# Designing a minibinder against a xylose isomerase-like TIM barrel protein

The target is a xylose isomerase-like TIM barrel domain-containing protein from Enterocloster clostridioformis.

Target sequence: MEHSLFPFKTGFQCVLESKEQLPQLRRLFRLLHREGFYGGELNLPDLDLIKPEELKSLLNEYQMKMNMLATGVYAKTHGLSLSSGIPGERIRAVNGCKRNIDYAASMGCGIIIGFLKGGPGSDSEFAERLFLESMLKLKPYNRRKKSAGPH

Starting binder: VRVRVPALLGDALVRFVADPDDSPRDPTVPGEDGDRLDLDIVPGMIYSFQGTPSLDPDGRLVFDVRRVTRTALADPFVDPADPDDPVVLP

Modelled complex:
């Protein structure tokens, strides 16, 4: 019957690669709750593995929240980079990021862009410019989804 | 460095990331293995702890920290200074 006494949001990144891993994920949530974590940070290669409502129900079962949605495994699985010099790859990365934003909005959380922002590429000013161009598309999209209300 | 979870204090977002990376530990991390991290938690920041989770003999979760990063939550788009720092869309 332990309650959290600290005022900050601690999260543990949890990867769910397949539905077969759900028993392990449940055990992890139980452990995290026991240890006083505020929530989980899910990292999903496929956003259809578990629907937002199902994930909410699972987290609530263990008195856990969804802190953030990580995008690194998604990016690696789909070969995406927001800074790629290949326009098609960059467009797909932006669109994939929008799908993650939609999922996170349904969960009531934000997203974390780590591996998705950089490719295997060079440390270059050009790649940074391309990343920033991608973010110019994503920041307004994210704000709109987070503040969606009566029009 | 090993961090006993719930010993962290402050009004911030704290993330723990199990690292599947096969890279060795950074040898420049101070030799304070098993010691409490002396971190000043700053409100409005995200602290990312990367490393290896384990259970101690008492069954408590312990995180063997390989790398710590700190990112401002308020406006993560302004000049991402380090490509390895995560960018947050809250």
């Amino acid at each position: 019957m332990e309650h959290s006494l600290f005022p900050f949001k601690t999260g543990f990144q949890c990867v769910l690669e397949s539905k077969e891993q759900l028993p392990q994920l449940r055990r992890l949530f139980r452990l995290l709750h026991r240890e006083g974590f505020y929530g989980g940070e899910l990292n999903l290669p496929d956003l259809d593995l578990i629907k937002p409502e199902e994930l909410k129900s699972l987290l609530n079962e263990y008195q856990m929240k969804m802190n953030m949605l990580a995008t690194g495994v998604y990016a690696k699985t789909h070969g995406l980079s927001l800074s790629s010099g290949i326009p098609g790859e960059r467009i797909r990365a932006v669109n994939g990021c929008k799908r993650n934003i939609d999922y996170a909005a349904s969960m009531g959380c934000g997203i974390i862009i780590g591996f998705l922002k950089g490719g295997p590429g060079s440390d270059s000013e050009f790649a940074e410019r391309l990343f920033l161009e991608s973010m110019l598309k994503l920041k307004p999209y994210n704000r709109r989804k987070k503040s969606a209300g009566p029009h | 460095v090993r961090v006993r979870v719930p010993a962290l204090l402050g009004d911030a977002l704290v993330r723990f990331v199990a690292d599947p990376d096969d890279s060795p530990r950074d040898p420049t991390v101070p030799g304070e293995d098993g010691d409490r991290l002396d971190l000043d938690i700053v409100p409005g920041m995200i602290y990312s702890f990367q490393g290896t989770p384990s259970l101690d003999p008492d069954g408590r979760l312990v995180f063997d920290v390989r790398r710590v990063t700190r990112t401002a939550l308020a406006d993560p788009f302004v000049d991402p200074a380090d490509p390895d720092d995560p960018v947050v869309l809250p």

Every structure and every change in binding described here is a computed prediction, not a measurement.

## Variant 1

Binder loop residues V5, D21 and V78 make no lasting contact with the target. What does V5A+D21E+V78F do?

Result: Predicted binding is essentially unchanged, and the starting design remains the current lead. The new side chains find no steady partners either, which probably explains the lack of effect.

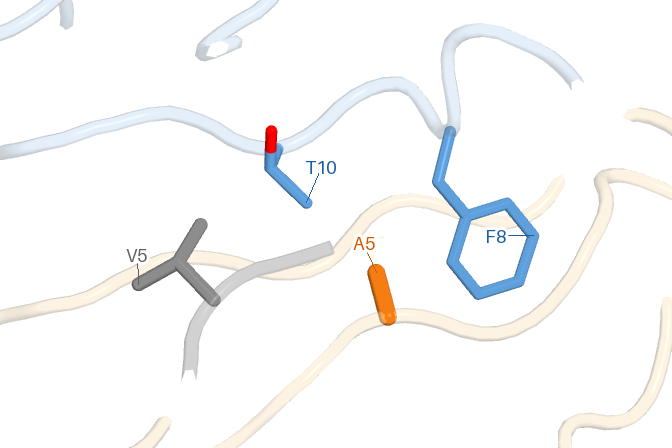
V5A near target F8 and T10, with the old side chain gray, the new one orange and target residues blue. These views use one predicted model apiece and draw its polar contacts as dashes; the description keeps to bonds found in a majority of the models.

## Variant 2

In the binder's loops, L9 grazes target F6, and F77 grazes target L132 and M135. How does L9Q+F77V fare?

Result: Predicted affinity probably falls, and the mutations are dropped. The binder shifts, with Q9 brushing target F8 and V77 losing touch. Both mutations remove hydrophobic surface, but such faint contacts explain little.

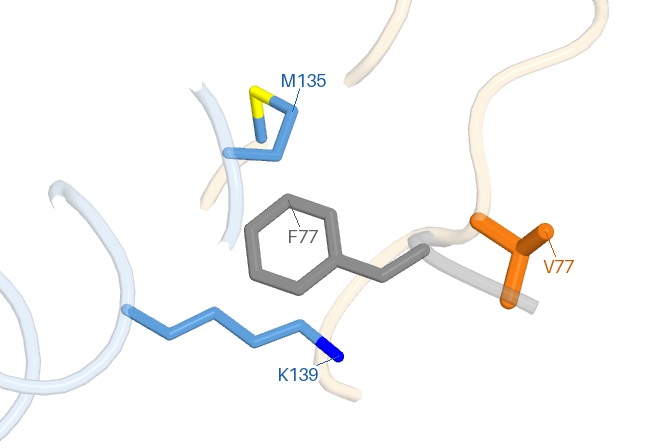
F77V with target M135 and K139.

## Variant 3

Binder V14, in the first strand, lies against target F8 and T10 and forms backbone hydrogen bonds with target K9 and G11. Loop residue F77 skims target L132 and M135, while D85 skims target I113 and K117. What follows from V14N+F77W+D85P?

Result: Computed binding goes down sharply, and the variant is discarded. No reliable complex emerges. Asparagine suits strands less well than valine and may upset the pairing, though the other mutations could also be responsible.

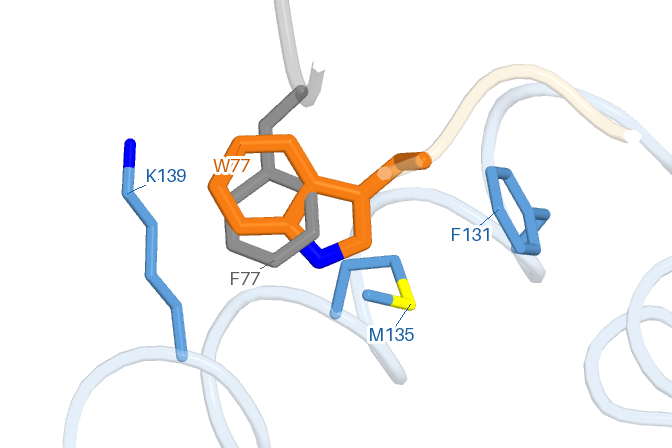
F77W with target F131, M135 and K139.

## Variant 4

Binder L8 rests on target F8, and V14 pairs with the target's strand. Binder R15 forms a salt bridge with target E41 and leans on I112, while P86 brushes target I112, I113 and G114. What is expected of L8H+V14T+R15K+P86L?

Result: This is expected to be a much weaker binder and is not kept. Its position on the target is too uncertain to assign contacts. Making two hydrophobic contact residues more polar may hurt, but no mutation is isolated.

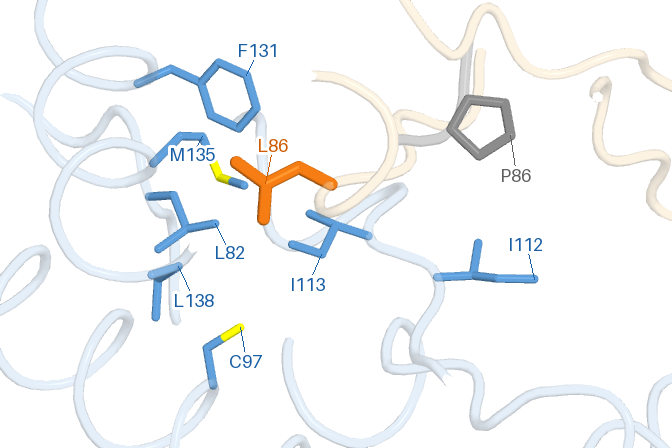
P86L with target I112, I113 and F131.

## Variant 5

Binder R15 and R60 form salt bridges with target E41 and E35, and P80 grazes target K117 and E128. Binder L89, in the last strand, pairs with target I111 and nestles among I111, I113, M135 and N142. How does R15W+R60M+P80A+L89M compare?

Result: The modelled interface deteriorates severely, so the starting design stays. No dependable binding arrangement is found. Removing both positive charges that meet these glutamates is a plausible cause.

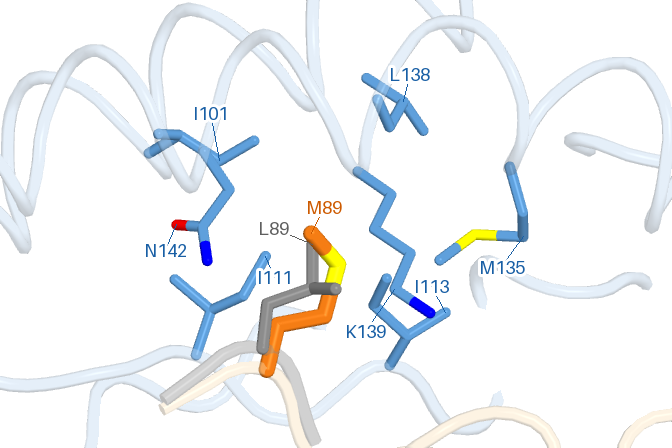
L89M with target I111, I113, M135 and N142.

## Variant 6

Binder P53 sits in a strand and presses on target F12. What happens with P53S alone?

Result: Predicted binding is improved, making this the current lead. S53 still touches target F12, but the binder repositions. Its A12 reaches target F12, and its L13 leaves target K9 and N67 to pair with Q13. Binder L8 leaves target F8. Serine restores the backbone NH that proline lacks, which may let the sheet settle differently.

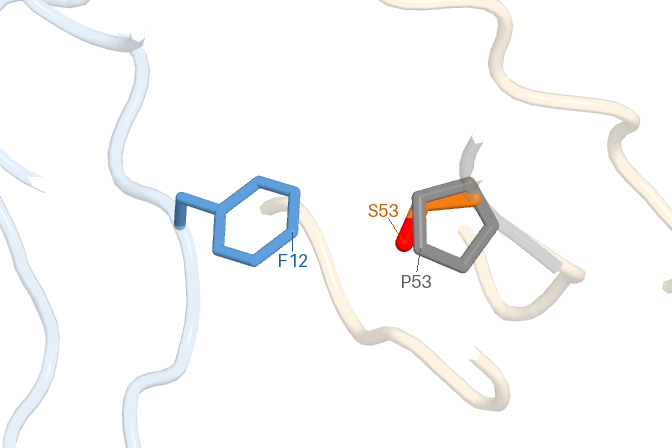
P53S with target F12.

## Variant 7

Binder loop residue A7 just reaches target Q24, and strand residue P27 just reaches target F8. What does A7E+P27I bring?

Result: Predicted affinity rises, and both mutations are carried forward. E7 has no steady partner, whereas I27 sits against target F8. Binder V14, V29 and F49 also gain contact with target F6. Isoleucine, hydrophobic and well suited to strands, is the likelier contributor, although it is not tested alone.

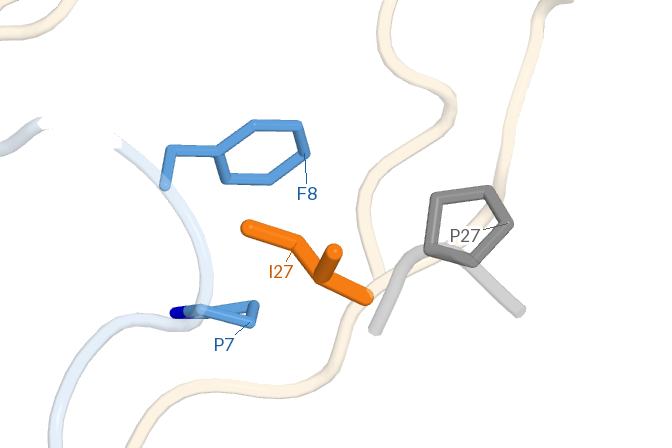
P27I with target P7 and F8.

## Variant 8

Binder V17 grazes target K9, I27 meets target F8, and S53 meets target F12. The backbone of the binder's terminal P90 hydrogen-bonds to target N142 and K146. How does V17D+I27V+S53L+P90L do?

Result: Predicted binding is greatly reduced, and the current lead stands. V27 and L53 keep their aromatic partners, but D17 has none, and L90 trades the hydrogen bonds for contact with target M68. The binder's cluster around target F6 also comes apart. These losses may add up.

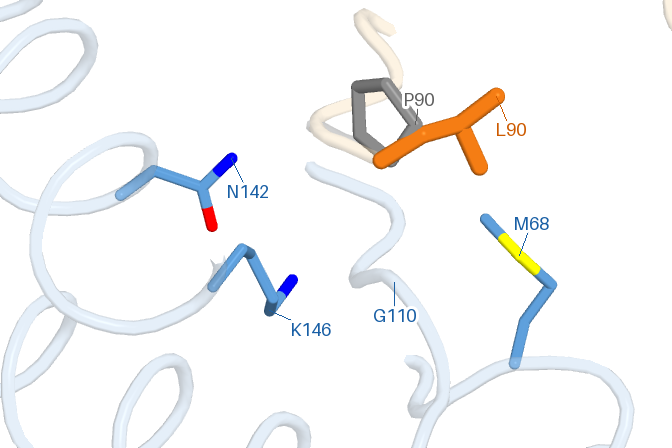
P90L with target M68, N142 and K146.

## Variant 9

Binder strand residue F63 touches target F6. In the last strand, V87 pairs with target I113 and contacts F131, while L89 occupies the patch around target I111 and M135. What comes of F63L+V87L+L89F?

Result: The modelled interface improves, and this becomes the current lead. L63 touches target M1, while L87 and F89 keep their predecessors' partners. Binder E7 and T28 gain hydrogen bonds to target Q24 and S4. The gain may come from this rearrangement rather than from added bulk in the last strand.

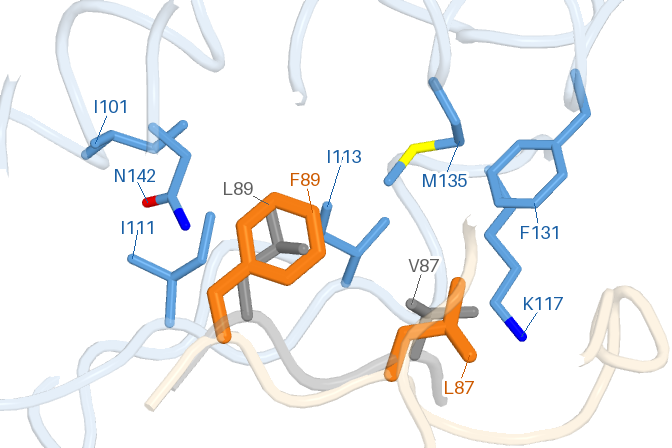
L89F+V87L with target I111, I113, F131 and M135.

## Variant 10

Binder L8 now lies on the target helix bearing Q24, L25 and L28. Binder L87 and F89 hold the patch around target F131 and M135, and P90 skims target G110. What does L8F+L87V+F89L+P90R do?

Result: Computed binding goes up, and the variant takes over as the current lead. Binder F8 additionally reaches target Q21, and the R90 backbone hydrogen-bonds to target N142. Positions 87 and 89 revert with the same partners. Binder V5 gains contacts with target Q24 and R27, and D79 with target K117. The aromatic ring may cover the helix better, but the credit cannot be divided.

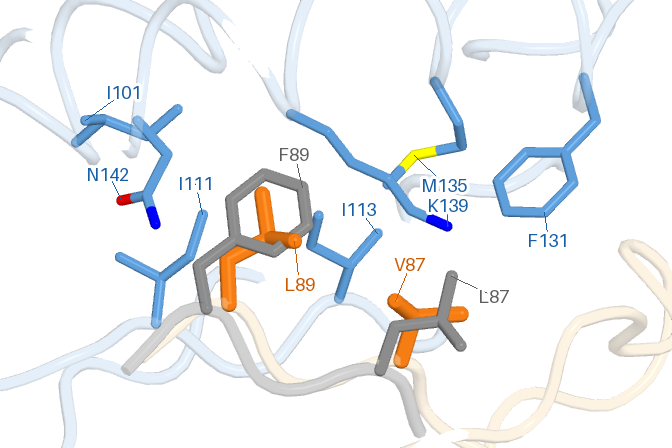
F89L+L87V with target I111, I113, F131 and M135.

## Variant 11

Binder F8 covers target Q21, Q24, L25 and L28, while binder F16, in the first strand, rests on target L5 and F8. How does F8L+F16Q fare?

Result: Predicted affinity falls steeply, and neither mutation is kept. Binder L8 misses target Q21. Binder Q16 still touches target F8 but meets L5 through a hydrogen bond to its backbone. The binder moves, and its V5 leaves the helix. Polar glutamine probably suits this hydrophobic spot poorly, though both rings are lost together.

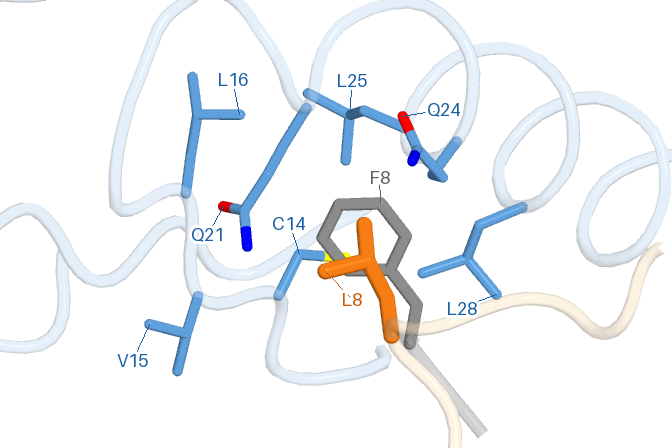
Binder F8L with target Q21, Q24, L25 and L28.

## Variant 12

Binder F16 contacts target L5 and F8, S53 contacts target F12, and the D82 backbone hydrogen-bonds to target K117. What is the effect of F16M+S53E+D82N?

Result: This is expected to be a weaker binder, so the current lead holds. M16 keeps both partners, but E53 and N82 only graze theirs. A charge beside the ring of target F12 may be unwelcome, as may the loss of one near K117.

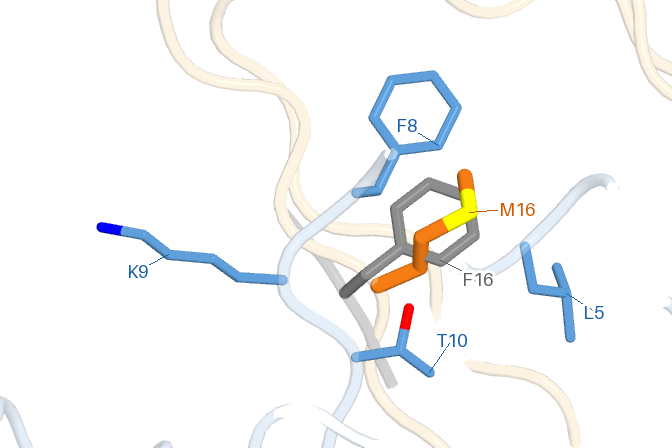
F16M with target L5 and F8.

## Variant 13

Binder strand residue L61 fits against target L31, E35 and F37, with a backbone hydrogen bond to E35. The binder's D85 backbone bonds to target K117. What happens with L61K+D85E?

Result: Computed binding drops a long way, and the variant is set aside. E85 keeps its bond, but K61 loses all steady contact and the binder shifts. Lysine is the likelier culprit, since this largely hydrophobic patch seems to need a nonpolar partner despite the nearby glutamate.

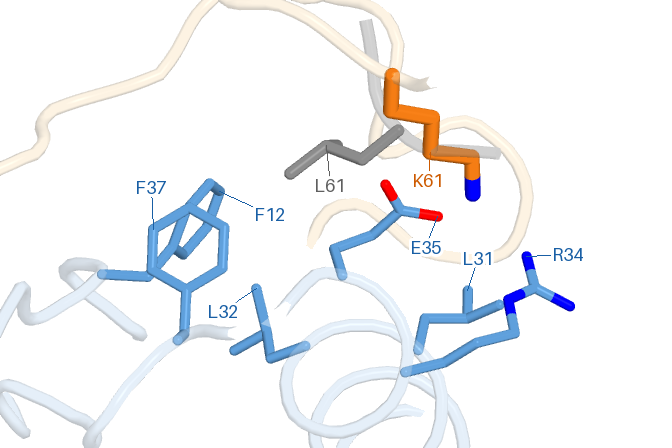
L61K with target L31, E35 and F37.

## Variant 14

Binder R15 pairs with the backbone of target G11, forms a salt bridge with E41 and leans on I112. What does R15M do on its own?

Result: Predicted binding is reduced, so arginine stays. M15 preserves the backbone pairing and touches target E41, but loses the salt bridge and the I112 contact. This suggests that arginine's charge and reach add something beyond strand pairing.

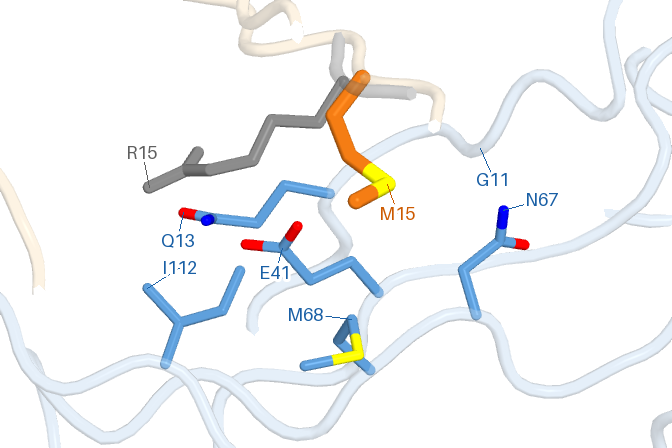
R15M with target G11, E41 and I112.

## Variant 15

Binder F8 lies along the target's Q21–L28 stretch, F16 touches target L5 and F8, and strand residue I41 also touches target F8. How does F8L+F16Y+I41L compare?

Result: The modelled interface deteriorates markedly, and the mutations are dropped. Binder L8 and L41 keep the same partners, while Y16 exchanges target L5 for T10. The binder shifts, and its V5 loses the helix. As in variant 11, less bulk at position 8 or more polarity at 16 could be responsible.

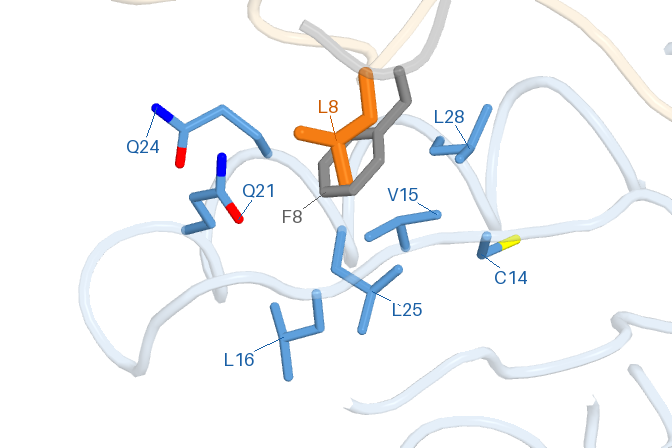
Binder F8L with target Q21, Q24, L25 and L28.

## Variant 16

Binder L61 meets target L31, E35 and F37. Loop residue P80 is tucked among target S83, K117, S122, A127, E128 and F131, pairing with the G119 backbone. Binder A81 touches target S122 and D123, and L89 sits by target I111 and M135. What follows from L61S+P80K+A81L+L89M?

Result: Predicted affinity falls substantially, and the current lead is retained. S61 and K80 lose steady contact, L81 only brushes target E128, and the binder moves. M89 keeps its partners and adds target I101, so the loss more likely stems from the other positions.

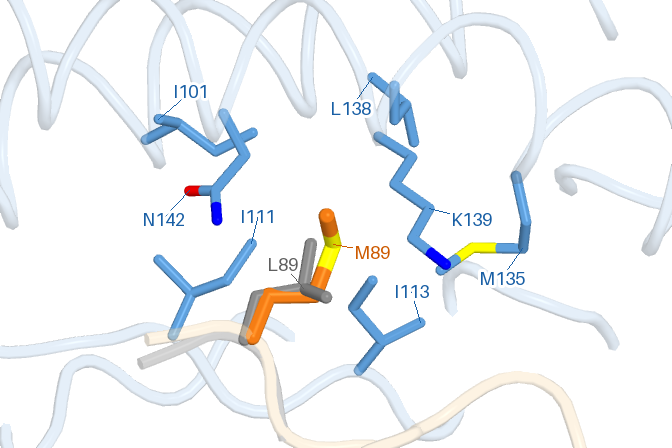
L89M with target I101, I111, I113 and M135.

## What this target wants from a binder

The best design overall is variant 10, which carries A7E+L8F+P27I+P53S+F63L+P90R and is predicted to bind far better than the starting design.

Final binder: VRVRVPEFLGDALVRFVADPDDSPRDITVPGEDGDRLDLDIVPGMIYSFQGTSSLDPDGRLVLDVRRVTRTALADPFVDPADPDDPVVLR

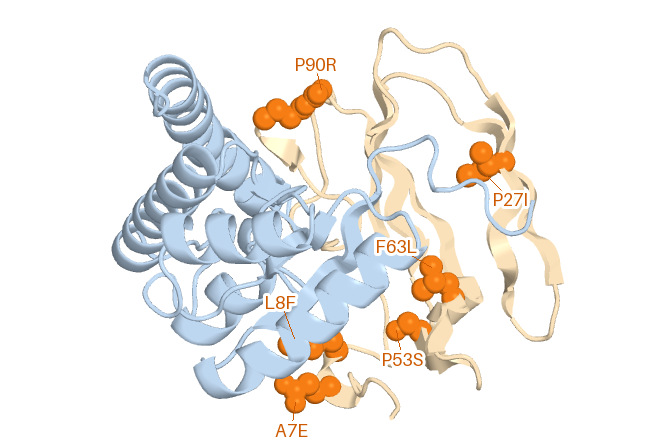
The final complex, with the target pale blue, the binder pale orange and side chains that differ from the start as orange spheres.

The predictions favor backbone pairing at two places: binder L13 and R15 with target Q13 and G11, and binder V87 and L89 with target I113 and I111. Positions 87 and 89 take hydrophobic side chains of more than one size.

They also favor nonpolar cover for the target's hydrophobic surfaces. Binder F8 lies on the helix around target L25 and L28, binder F16, I27 and I41 gather around target F8, and binder V14 and L61 meet target F37. Compact P80 fits beside target F131. Most of these preferences are inferred from combined mutations.

The single mutations support serine over proline at binder position 53 and arginine over methionine at 15, opposite target E41. Binder R60 makes a similar salt bridge with target E35.

The predictions argue against polar or charged residues at binder positions 14, 16 and 61, larger side chains at 53, 80 and 81, shrinking binder F8, and removing the arginines that face the target's glutamates.